Designing an antibody Fv against an XRE family transcriptional regulator

A tyrosine near the end of a helix is the landmark of this site, followed by a short loop of valine, isoleucine and proline and flanked by charged residues. It belongs to an XRE family transcriptional regulator from Cytophagales, of which this sequence may be one domain. All structures and effects described here are a model's predictions, and none has been checked by experiment.

Target sequence: MGHNRDLGYVKAFGKHLKRLRLAKSLSQEELSYKCVIPTSQIGRFERGERSPTLNTIRILAEGLGEEPSKLLEFKYKVKRDL

Starting design: VH: EVKLLESGPGLVQPSQTLSLTCTVSGFSLTTSIISWVRQPPGKGLEWIAAIFGKRIKRYNSALKSRLSINRDTSKSQVFLKMNSLQTEDTAIYFCTRKGMGFTVDYWGPGTMVTVSS VL: DIQMTQSPPSLSASLGDKVTITCQASQDISKYLAWYQQKPGKAPRQLIRYASILELGTPSRFSGSGSGRDFSFSISNVASEDIASYYCLQDYKPPTFGAGTKLEIK

Folding the sequences together gives this model.
């Protein structure tokens, strides 16, 4: 696992994104429409298969009606390497 | 430069089918929502339908049984069909575009459709 | 469908006045509300998104507030170029417009 990509963190972000979306009672298709992001890409973000760019996080936040910082407000325990 | 232009028949008779075309330039239909909004003379705005990508189509629930929205990306066009026209369908019909993120909302100039015997 | 009750249907104001228009949603729509301006004979223009965020080019004398079901739109220091009809639009679910408010200057 490369040190410049933490797949565990990306998966944690995806779970948080899904949680925020569901709290708004939005389907992936509805969030896709609000963000003007393809539905398949919303799915990839939520499953941790794609790491969104900073600008994509801003766009997702607007579609969720949230501040961009809210999308990063999730707990993640960094695994410590020896 | 982003542009949208509506075209349609102008005058149609009751019970006929309305066919409207929104021709766009300056952006890709694959990354944009195209919506139709109408305004009867002297009255308010009514959202009608939208298309995003190939599969996402949304319709005004009161009109849904009469509406069909489609696109042809090779021609940069979006089509709206409305069946069973009545005189209350007389309106200016606008197409409008919203892109990803904080893009400016763009509108065509609108096209007048009159439904009359 | 989500119904938007917009009031008042019309306003008459003097230059320099502050005016306020309200919209009430039939259900909680969070902040998924926009405000549009339509000058006579022109296509509508979005002034405010997400209840309170000014679009690029919207003068700072325009403002919006609210969340949930109750929303307000205000113009401070009304100017002659503000003669228009104003509409709210919810886009939480399939969009619906309010009935509009016609602003006139006396």
């Amino acid at each position: 696992m490369g040190h410049n990509r933490d797949l565990g963190y990306v998966k944690a972000f995806g779970k948080h994104l899904k949680r925020l979306r569901l709290a708004k009672s939005l389907s992936q298709e509805e969030l896709s429409y609000k963000c003007v992001i393809p539905t398949s890409q919303i799915g990839r973000f939520e499953r941790g298969e794609r790491s969104p760019t900073l600008n994509t996080i801003r766009i997702l936040a607007e579609g969720l009606g949230e501040e961009p910082s809210k999308l990063l407000e999730f707990k993640y325990k960094v695994k410590r390497d020896l | 430069e982003v542009k949208l232009l509506e075209s349609g028949p102008g005058l149609v008779q009751p019970s006929q089918t309305l066919s409207l075309t929104c021709t766009v330039s300056g952006f890709s239909l694959t990354t944009s929502i195209i919506s139709w909004v109408r305004q009867p003379p002297g009255k308010g705005l009514e959202w009608i339908a939208a298309i995003f990508g190939k599969r996402i189509k949304r319709y005004n629930s009161a009109l849904k049984s009469r509406l069909s929205i489609n696109r042809d990306t090779s021609k940069s066009q979006v089509f709206l069909k409305m069946n069973s026209l009545q005189t209350e369908d007389t309106a200016i019909y606008f197409c409008t575009r919203k892109g990803m993120g904080f893009t400016v909302d763009y509108w065509g100039p609108g096209t007048m459709v009159t439904v009359s015997s | 469908d989500i119904q938007m009750t917009q009031s008042p249907p019309s306003l008459s104001a003097s230059l320099g006045d502050k005016v306020t228009i309200t919209c009430q949603a039939s259900q909680d729509i969070s902040k998924y509300l926009a405000w549009y301006q339509q000058k006579p004979g022109k296509a509508p223009r979005q002034l405010i998104r997400y209840a309170s965020i000014l679009e690029l080019g919207t003068p700072s004398r325009f403002s919006g507030s609210g969340s949930g079901r109750d929303f307000s739109f205000s113009i401070s220091n009304v100017a002659s170029e503000d003669i228009a009809s104003y509409y709210c639009l919810q886009d939480y679910k399939p969009p619906t417009f309010g009935a509009g408010t016609k602003l006139e200057i006396k």

Numbering runs sequentially along each chain, without an antibody numbering scheme. Binder residues are marked VH or VL, and unmarked residues are the target's. At the start, VH I33, VH A50 and VH F52 surround the tyrosine, Y33, while VL lies across K34 and the helix end at E62 and G63. Each round makes a substitution in the best design so far and is compared with it.

Round 1 tries VH F102K in CDR-H3, where the phenylalanine only grazes R58. The substitution is predicted to be neutral. The lysine finds no lasting partner, so little seems to be lost or gained.

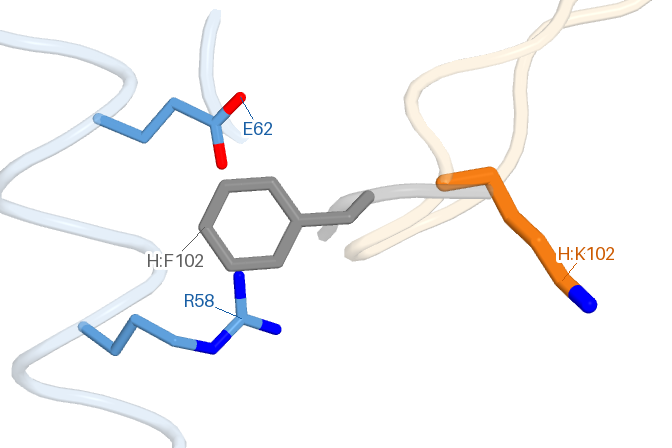
VH F102K near R58 and E62, with the old side chain gray, the new one orange and target residues blue. In every panel, a dashed line is a polar contact in that particular model; the text counts only contacts that most of the models share.

In round 2, VH M100P replaces a CDR-H3 methionine that rests against V36, I37 and I59. Predicted affinity is about the same. Proline keeps only V36, and VL K93 loses its hydrogen bond to the S25 backbone. The methionine's longer reach appears dispensable here.

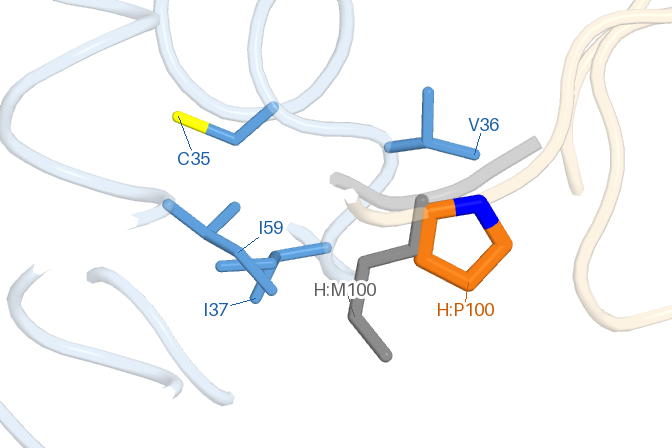
VH M100P with C35, V36, I37 and I59.

Round 3 makes VH T103D, at a CDR-H3 position with no stable hold on the target. Predicted binding hardly moves. The aspartate is also unpaired, and elsewhere VH R58 settles against Y33 while VH M100 leaves I37.

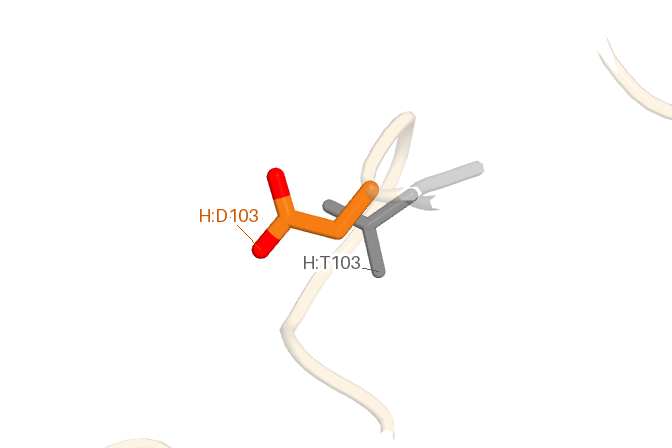
VH T103D, with no target residue near enough to be drawn.

VH S32G, in round 4, removes a CDR-H1 side chain that just brushes V36. This is predicted to be neutral. Glycine stays equally marginal and VH M100 slips off I37, so the serine probably contributes little.

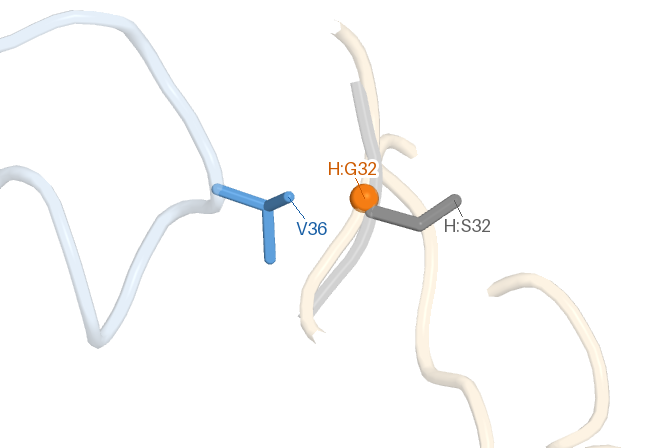
VH S32G beside V36.

Round 5 tests VH G99F, at a CDR-H3 glycine on the fringe of V36. The design is predicted to bind about as well as before. Despite its size, the ring makes no closer contact, and VH M100 again loses I37. Bulk at this position seems to find nothing to fill.

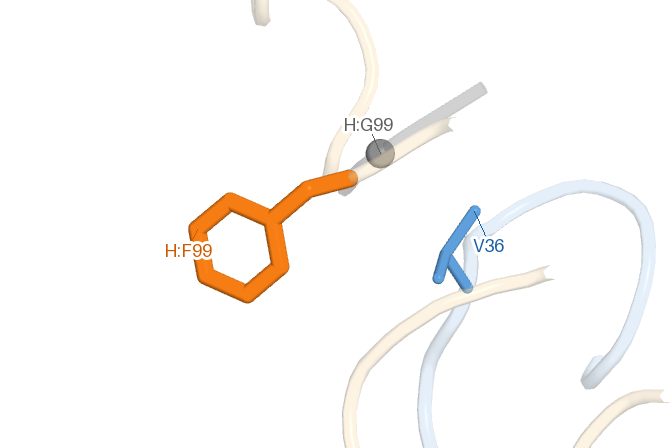
VH G99F beside V36.

In round 6, VL Y50V replaces a CDR-L2 tyrosine that lies against E62 and hydrogen-bonds to its backbone. Predicted affinity is essentially unchanged. Valine still touches E62 without that bond, which suggests the hydroxyl matters little. VL R49 also comes near the similarly positive R58.

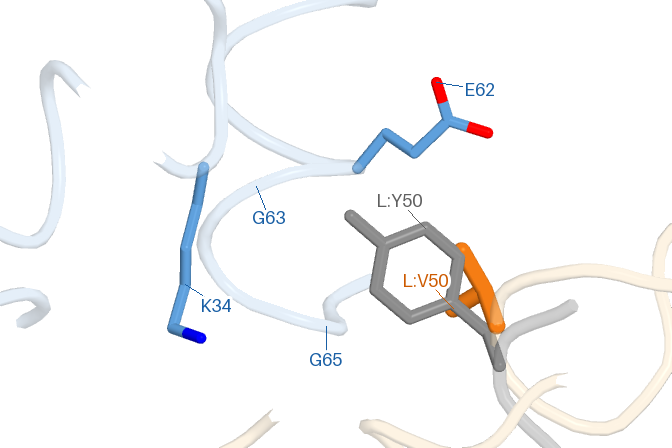
VL Y50V with K34, E62, G63 and G65.

Round 7 adds a methyl group with VH G101A, where the CDR-H3 glycine skims C35, I59 and E62. The predicted effect is neutral. Alanine leans on E62 while VH M100 gives up I37, so this arrangement apparently has room for a small side chain but gains nothing from it.

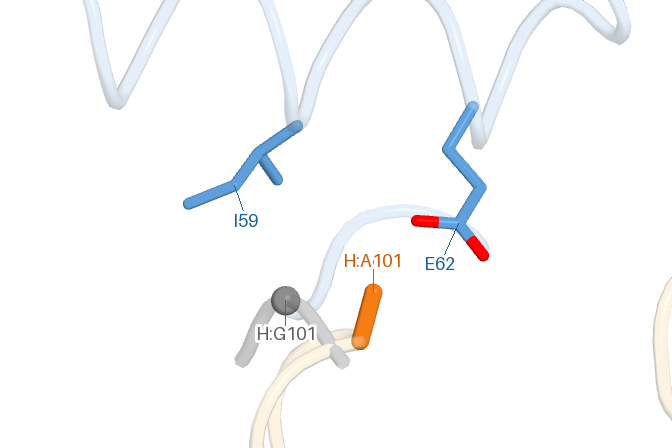
VH G101A with I59 and E62.

Round 8 brings VL Y32H to CDR-L1. The tyrosine sits against K34, G63 and L64 and hydrogen-bonds to the backbone of the latter two. The substitution is predicted to boost binding, and it is carried forward. Histidine hydrogen-bonds to the E62 backbone and rests on G63, and the pose shifts. VH R58 meets Y33 and VL R49 nears R58, while hydrogen bonds from VL S30 and VL Y92 to K24, and from VL D91 to K34, disappear. Helix ends expose backbone carbonyls, and the shorter ring may serve this one while letting the Fv seat better. The contacts alone do not explain the gain.

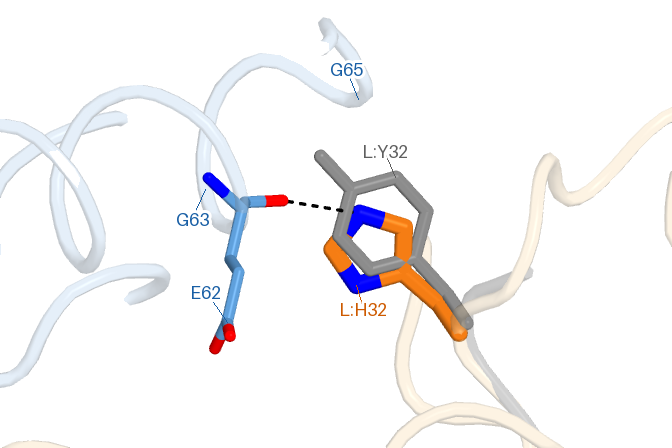
VL Y32H with E62, G63 and G65, the old binder laid onto the new pose.

In round 9, VH I56H replaces a CDR-H2 isoleucine that now touches both E29 and Y33. Predicted affinity is lower. Histidine keeps E29 and hydrogen-bonds to T39, but lets go of Y33. An exposed polar bond is probably poor payment for nonpolar cover on the tyrosine ring.

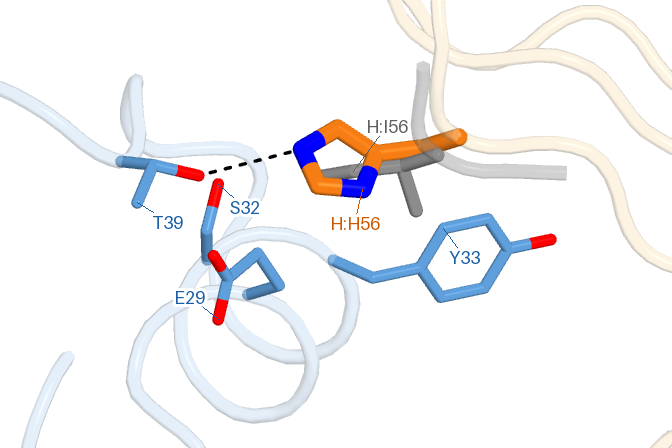
VH I56H with E29, S32, Y33 and T39.

Round 10 returns to VH F102K, now alongside VL H32, where the phenylalanine has no consistent target contact. The design is predicted to bind better and becomes the best design so far. The lysine lies along K34 and V36, VH K98 leaves V36, and VH G101 forms a backbone-to-backbone hydrogen bond with C35. With no salt bridge involved, the benefit likely comes from the lysine's long, flexible stem and a closer fit of CDR-H3. The contrast with round 1 suggests that this fit depends on the pose that came with VL H32.

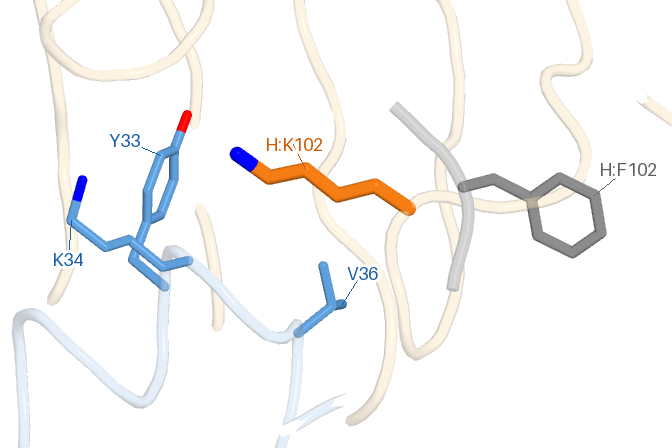
VH F102K with Y33, K34 and V36.

VL Y92F, in round 11, removes the hydroxyl from a CDR-L3 residue that holds K34 through a backbone hydrogen bond. It is predicted to be neutral. The bond survives, as is reasonable for one that does not use the side chain.

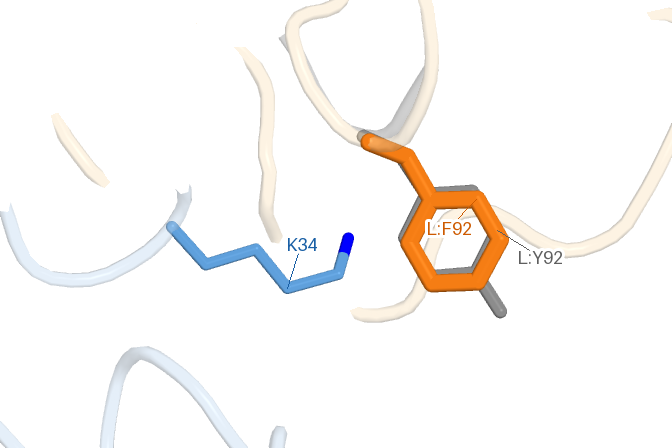
VL Y92F beside K34.

Round 12 tries VH G101S, at the glycine whose backbone now pairs with C35. This is predicted to be deleterious. Serine loses that pairing and only skirts R58 and I59, while VH K102 trades its packing against K34 for a hydrogen bond to that residue's backbone. Alanine was tolerated before the C35 bond existed, so the closer fit may be what now calls for glycine's small size and flexibility.

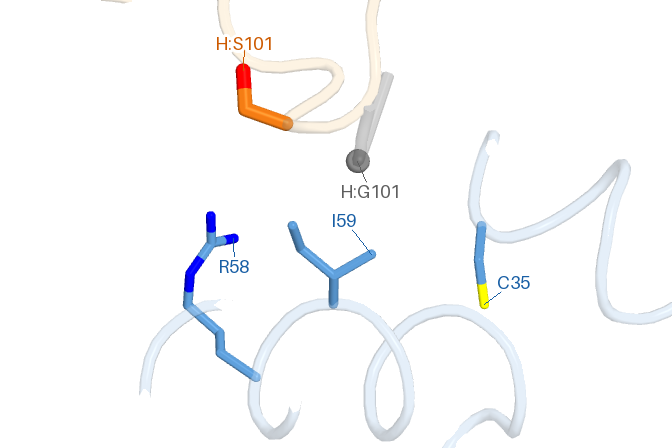
VH G101S with C35, R58 and I59.

In round 13, VL S30T changes a CDR-L1 serine that hardly reaches G65. Predicted binding stays level. Threonine makes firmer contact with G65, while VL R49 loses its salt bridge to E62. The two changes may offset each other, or both may be minor.

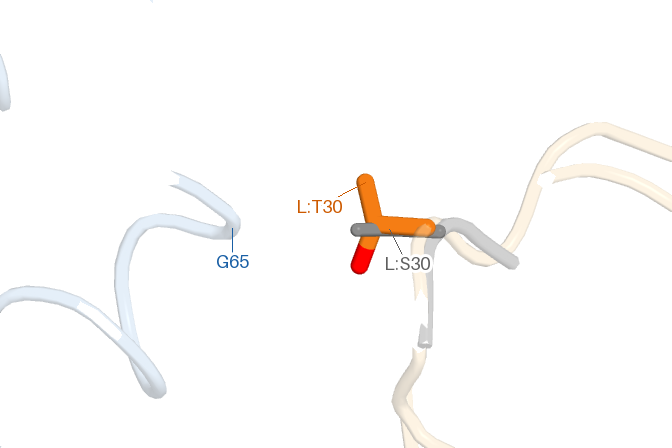
VL S30T beside G65.

Round 14 makes VH K102N, shortening the side chain that lies along K34 and V36. The design is predicted to bind worse. Asparagine makes only glancing contact with K34, C35, V36 and E62. It probably lacks the reach and nonpolar stem to cover this surface, which the rigid phenylalanine also failed to engage.

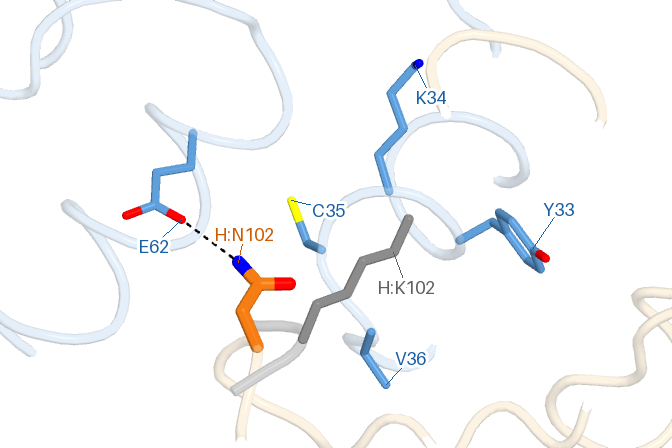
VH K102N with Y33, K34, C35, V36 and E62.

Round 15 tests VH T31D, at a CDR-H1 threonine on the edge of V36. No real change in affinity is predicted. Aspartate remains just as peripheral, with no positive partner for its charge.

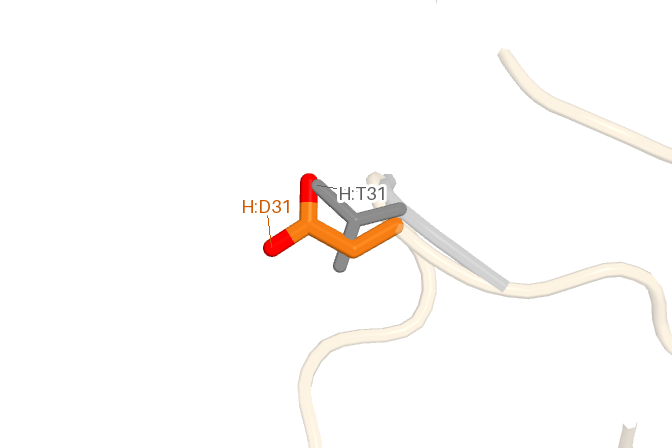
VH T31D, with no target residue within drawing range.

In round 16, VL R49D reverses the charge of a framework arginine that forms a salt bridge with E62 but also sits near R58. The substitution is predicted to diminish binding. Aspartate engages neither residue, the bond between VH G101 and C35 breaks, and VH K102 comes away from K34 and V36. Since the salt bridge vanished harmlessly in round 13, the likelier cause is the unseating of CDR-H3, perhaps prompted by placing an acid near E62.

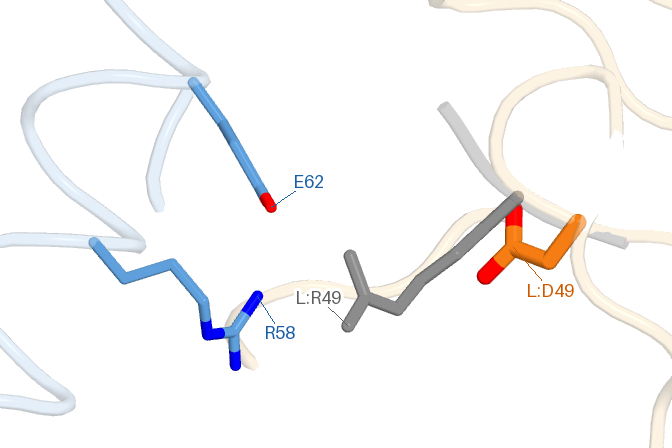
VL R49D with R58 and E62.

Round 17 revisits VH T103D, with VL H32 and VH K102 in place and the threonine still making no lasting contact. It is predicted to be beneficial and is kept. Aspartate now forms a salt bridge with R58, which apparently outweighs its closeness to the negative E62. It had no partner in round 3, so the intervening substitutions have probably brought it within reach.

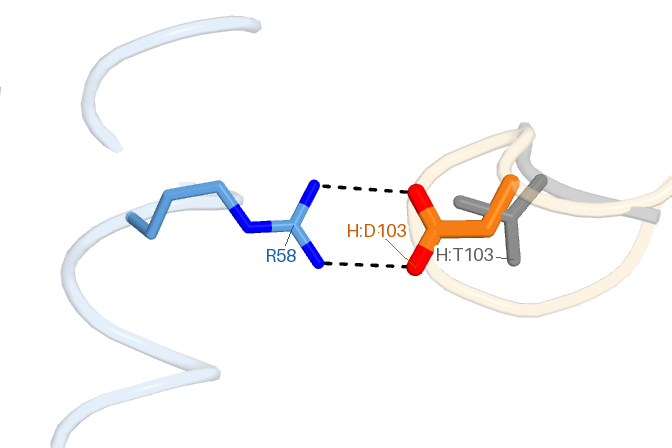
VH T103D beside R58.

Round 18 applies VH T31D to this new background, where the threonine still only brushes V36. The prediction is neutral. Aspartate grazes V36 and P38, nonpolar residues that offer a carboxylate little.

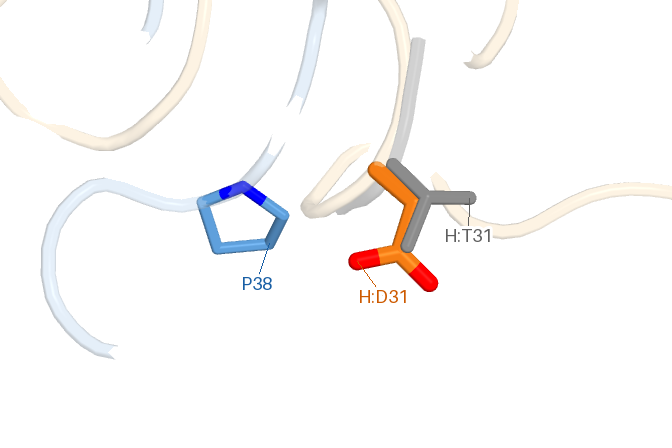
VH T31D beside P38.

The best design overall comes from round 17 and carries VL Y32H + VH F102K + VH T103D. It is predicted to bind far better than the starting design, and its interface is modelled with confidence.

Final design: VH: EVKLLESGPGLVQPSQTLSLTCTVSGFSLTTSIISWVRQPPGKGLEWIAAIFGKRIKRYNSALKSRLSINRDTSKSQVFLKMNSLQTEDTAIYFCTRKGMGKDVDYWGPGTMVTVSS VL: DIQMTQSPPSLSASLGDKVTITCQASQDISKHLAWYQQKPGKAPRQLIRYASILELGTPSRFSGSGSGRDFSFSISNVASEDIASYYCLQDYKPPTFGAGTKLEIK

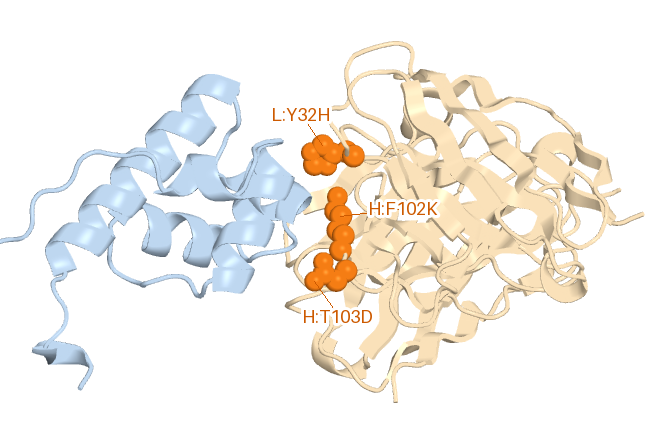
The whole final complex, with the target pale blue, the binder pale orange and side chains that differ from the start as orange spheres.

For this target, the predictions favor largely nonpolar cover over Y33 and the V36 to P38 loop. VH I33, VH A50, VH F52, VH I56 and VH R58 supply it, with VH M100 reaching I37 and I59. Of the residues around the tyrosine only VH I56 is tested, and isoleucine is preferred to histidine there. Along K34 to V36, the predictions favor glycine at VH 101 for backbone pairing with C35 and a long, flexible lysine at VH 102, while VL 92 holds K34 through its backbone with either aromatic residue tried.

On the other helix, they favor a compact hydrogen-bonding histidine at VL 32 for the E62 backbone, an aspartate at VH 103 for R58, and keeping arginine at VL 49 by E62. VL K31 adds an untested salt bridge to E67. They argue against an acid at VL 49, serine at VH 101 and a short polar residue at VH 102, and show no reward for the changes tried at peripheral positions such as VH 31, VH 32 and VH 99. The predicted gains at VH 102 and VH 103 appear only after the pose shifts, so a neutral substitution near the interface can be worth retesting when its surroundings change.